Researcher: The target is a GST N-terminal domain-containing protein from Hyphomicrobiales.

Target sequence: MMTLYFTPGACSIGIHLLLERTGLAYERRRVDIRAGENREPWFTALNPKAKVPVLRRDDGCVLTEFPVIARYLAAAAPEAGLLPTDPEHRLRADELTEYLVATLHMQGFSRIFRPAKFVEDPAGHEAVRAQGRAIVQDGLAIVERQIGPGGPLADIRTVADAALFYILFWTIDRAGLTAPPSCARLYAELRASEAAERVFAAEGITP

Starting minibinder: MNLKEHEEAVEEYKDDKDLKNYLEKSYQLADEFYKDKSAYKKLKKAAKKAKEKYKGDKKKYKTVKQAEQLAKDIYNFQ

Modeller: All structures and binding effects here are computed, not measured.

Researcher: Do the binder mutations F to I at position 33 and I to F at position 74 raise, lower or preserve binding?

Modeller: They lower predicted binding. Position 33, in helix 2, stays peripheral, while position 74, in helix 4, keeps its contacts with target F113 and R114. Binder Q78 loses a hydrogen bond, but neither mutation can be singled out.

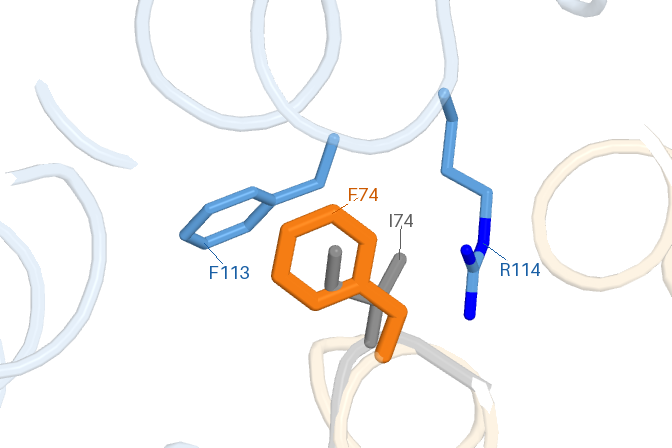
I to F at position 74 beside target F113 and R114, with the old side chain gray, the new orange and target residues blue. The close-ups each come from a single predicted structure, whose polar contacts are dashed; some don't hold up in repeat predictions, and the text doesn't count them.

Researcher: Rate L to Y at position 70 as positive, negative or null for affinity.

Modeller: Null, the prediction suggests. Either helix 4 side chain only grazes target R174, which may explain the tolerance.

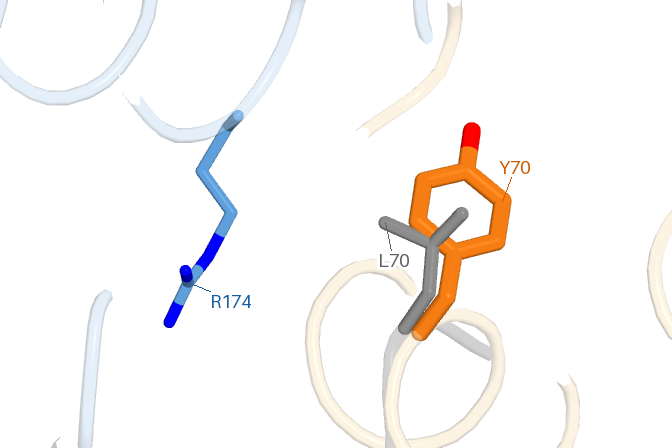
L to Y at position 70, with target R174.

Researcher: How does binding shift, if at all, with K to P at position 4?

Modeller: It is predicted to shift downward. Lysine brushes target A175 and G176, whereas proline rests against G176. Lacking a backbone NH, proline may strain helix 1.

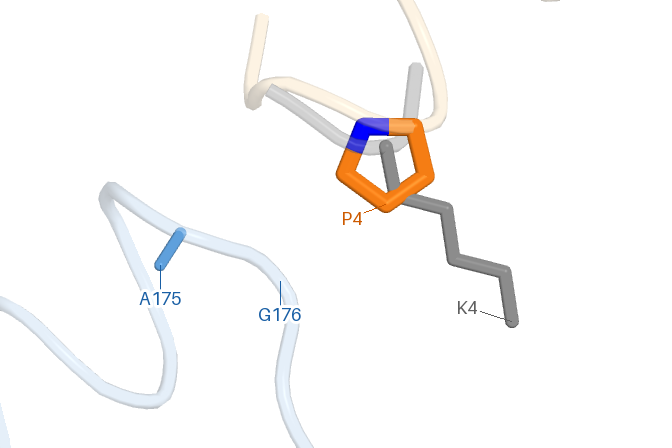
K to P at position 4, with target A175 and G176.

Researcher: Is the binder improved by F to I at position 77?

Modeller: It appears so computationally, and this design becomes the template. In the terminal loop, isoleucine gives up target H105, F109 and S110 but retains F113, W170 and the hydrogen bond to R114. Binder A30 and D31 gain contacts with R114, so the smaller residue may let helix 2 settle differently.

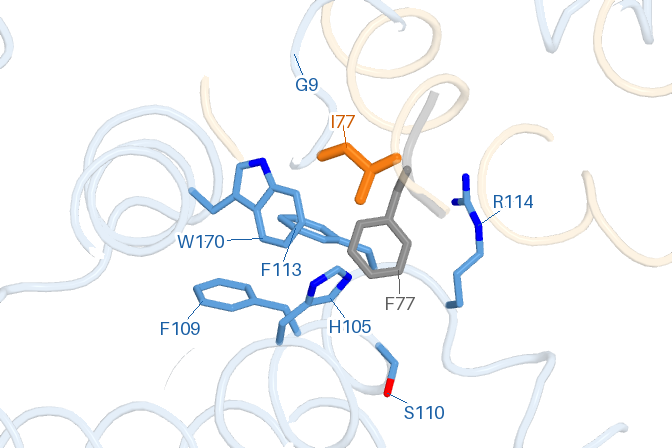
F to I at position 77, with target H105, F113, R114 and W170.

Researcher: Could N to S at position 2 with K to E at position 72 boost binding?

Modeller: No, predicted binding drops sharply. Binder S2, in the opening loop, keeps target R174 but loses G176. In helix 4, E72 forms a salt bridge with target R34. This pair alone cannot assign the blame.

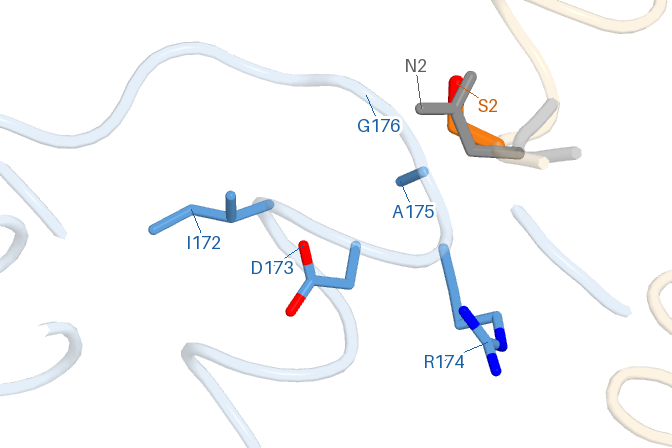
N to S at position 2, with target R174 and G176.

Researcher: Does L to M at position 3 raise, lower or preserve binding?

Modeller: It preserves modelled binding. Methionine keeps leucine's helix 1 contacts with target F113, R174 and A175, and adds I112, while binder Y34 loses contacts. Either hydrophobic residue seems to fit.

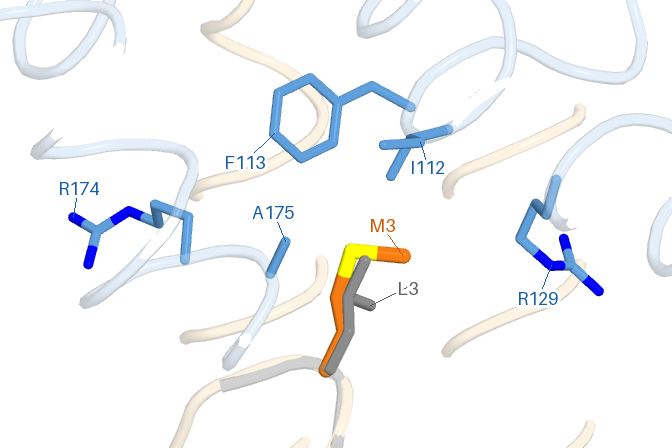
L to M at position 3, with target I112, F113 and A175.

Researcher: How would you rate K to E at position 37 with N to L at position 76?

Modeller: Negative for predicted affinity. Position 37, in helix 3, remains at the fringe of target R39. Leucine at 76, in helix 4, still touches target T7 but cannot make asparagine's hydrogen bonds to P8 and R34, a plausible but unisolated cause.

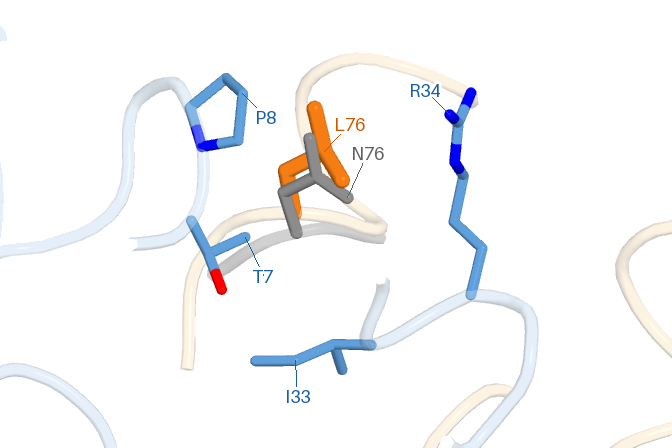
N to L at position 76, with target T7, P8 and R34.

Researcher: How does binding shift with N to S at position 2 alone?

Modeller: Steeply downward in the prediction, so this mutation suffices to explain the earlier pair's drop. Serine is apparently too short to span target R174 and G176 as asparagine does.

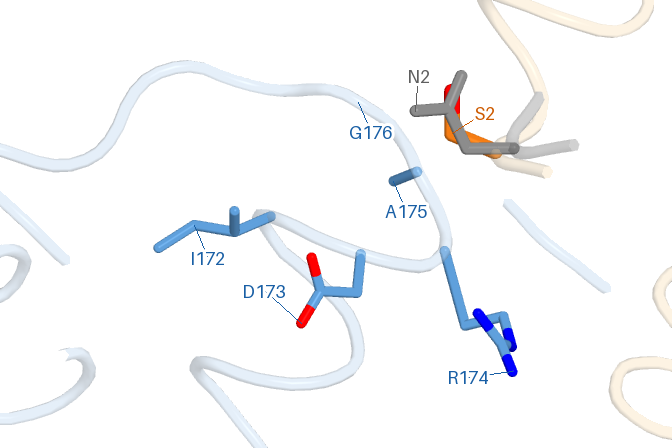
N to S at position 2, with target D173, R174 and G176.

Researcher: Is the binder improved by F to Y at position 33 with I to E at position 77?

Modeller: It appears not; computed binding worsens greatly. Binder Y33 gains a hydrogen bond to the target R34 backbone, and E77 a salt bridge with target R174. Placing a charge against the target's aromatic F113 and W170 may cost more, though the mutations aren't separated.

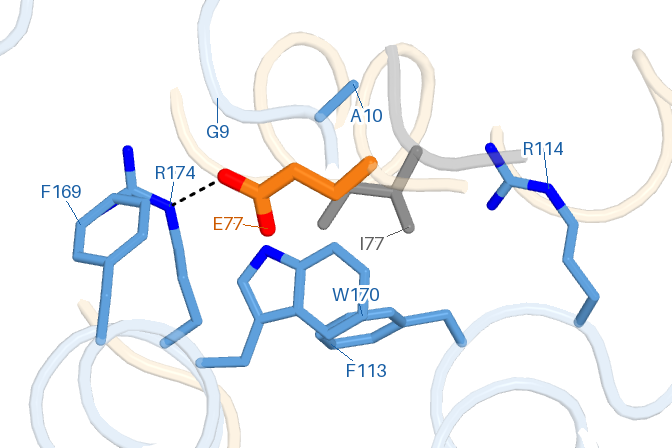
I to E at position 77, with target F113, W170 and R174.

Researcher: Could L to Y at position 70 with Q to F at position 78 boost binding?

Modeller: No, a large loss is predicted. Binder Y70 again just grazes target R174. The terminal residue leaves target I33 for H105, F109 and W170, and binder N76 loses its bond to target P8. Since Y70 was harmless on the earlier template, F78 is the likelier cause.

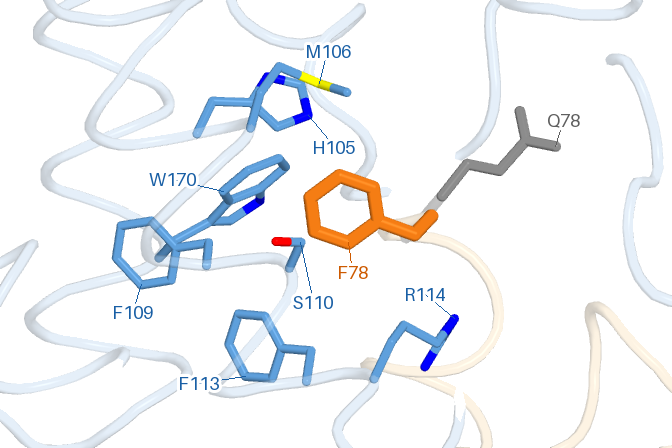
Q to F at position 78, with target H105, F109 and W170.

Researcher: Does K to E at position 72 alone raise, lower or preserve binding?

Modeller: It is expected to preserve it. A salt bridge with target R34 replaces lysine's packing and backbone hydrogen bond there, apparently an even trade.

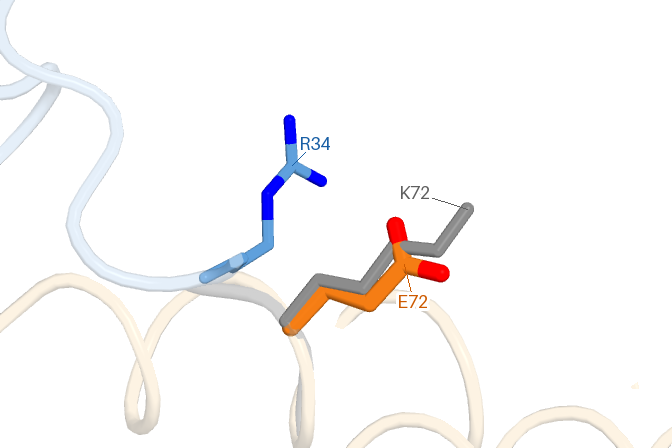
K to E at position 72, with target R34.

Researcher: Rate K to Y at position 35 with K to E at position 72.

Modeller: Null, by prediction. Binder E72 again pairs with target R34. In helix 2, K35 only skims target A116 and E120, and tyrosine makes no lasting contact, so little seems at stake.

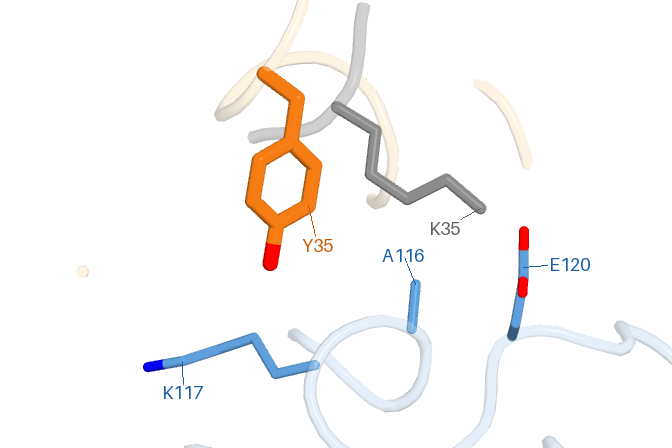
K to Y at position 35, with target A116 and E120.

Researcher: How does binding shift with K to R at position 37?

Modeller: It doesn't appreciably shift in the model. Arginine lies against target R39 more closely than lysine, but their like charges may cancel any benefit.

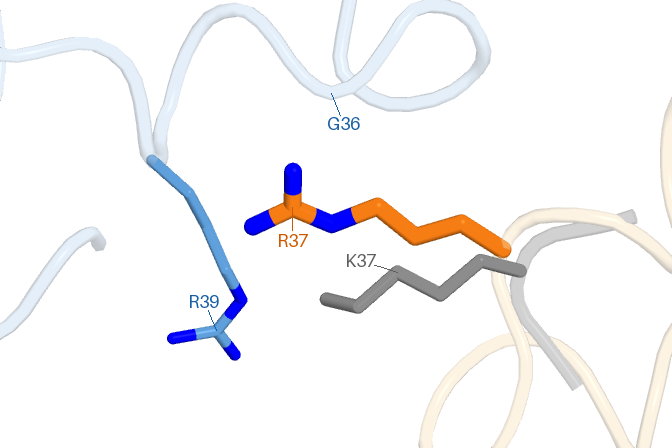
K to R at position 37, with target R39.

Researcher: Is the binder improved by K to E at position 72 with Y to M at position 75?

Modeller: It appears so, with a large predicted gain, making this design the template. Both helix 4 residues lie against target R34, now joined by binder F33, although position 75 loses its hydrogen bond to target R114. E72 alone changed little, so flexible methionine may fit better around R34, possibly with E72's help.

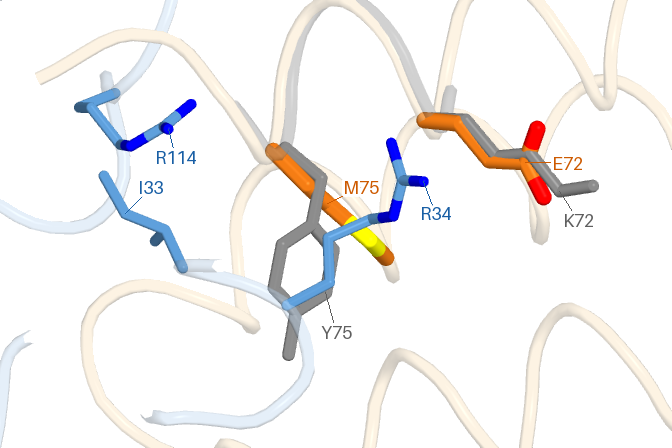
Y to M at position 75 and K to E at position 72, with target I33, R34 and R114.

Researcher: Could N to Y at position 2 boost binding?

Modeller: No, modelled binding falls heavily. Tyrosine keeps target G176 but exchanges R174 for D173. Like serine, it fails to hold both of asparagine's partners, suggesting a narrow size preference.

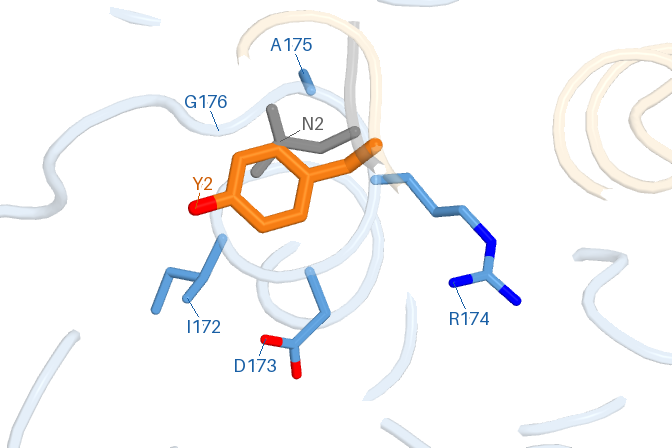
N to Y at position 2, with target D173, R174 and G176.

Researcher: Does I to F at position 77 raise, lower or preserve binding?

Modeller: It preserves predicted binding, despite restoring contacts with target H105, F109 and S110. Isoleucine's earlier advantage may depend on its neighbours; the contacts don't settle why.

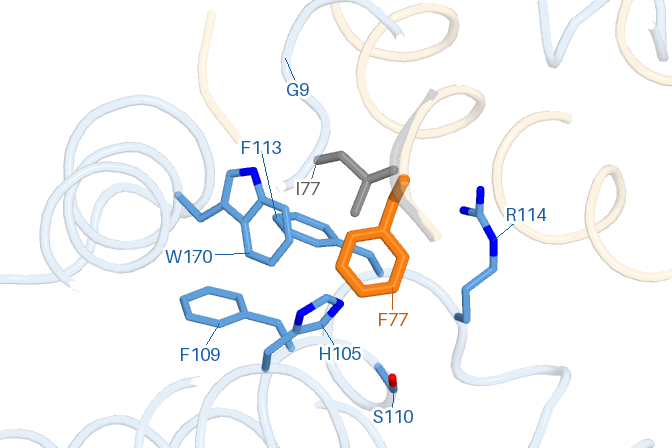
I to F at position 77, with target H105, F109, F113 and W170.

Researcher: Which design is best overall?

Modeller: The template carrying E72, M75 and I77, with a confidently modelled interface and much better predicted binding than the start.

Its sequence: MNLKEHEEAVEEYKDDKDLKNYLEKSYQLADEFYKDKSAYKKLKKAAKKAKEKYKGDKKKYKTVKQAEQLAEDIMNIQ

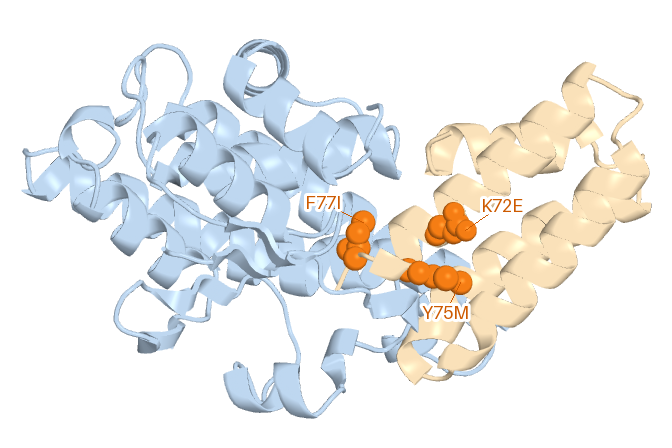
The final complex, with the target pale blue, the binder pale orange and side chains differing from the start as orange spheres.

Researcher: What does this target want from a binder?

Modeller: The predictions favor asparagine at binder position 2, spanning target R174 and G176, and leucine or methionine at 3 against target F113. They favor methionine at 75, alongside E72, against target R34, and isoleucine or phenylalanine at 77 against target F113 and W170. Binder Y27, D31 and Y34 in helix 2 and the D73 salt bridge to target R174 also carry the interface, though none was varied.

They disfavor serine or tyrosine at 2 and proline at 4. More tentatively, from paired mutations, they favor keeping the binder's I74 and polar N76 and Q78, and avoiding a charge at 77. Peripheral positions 35, 37 and 70 offer little predicted gain.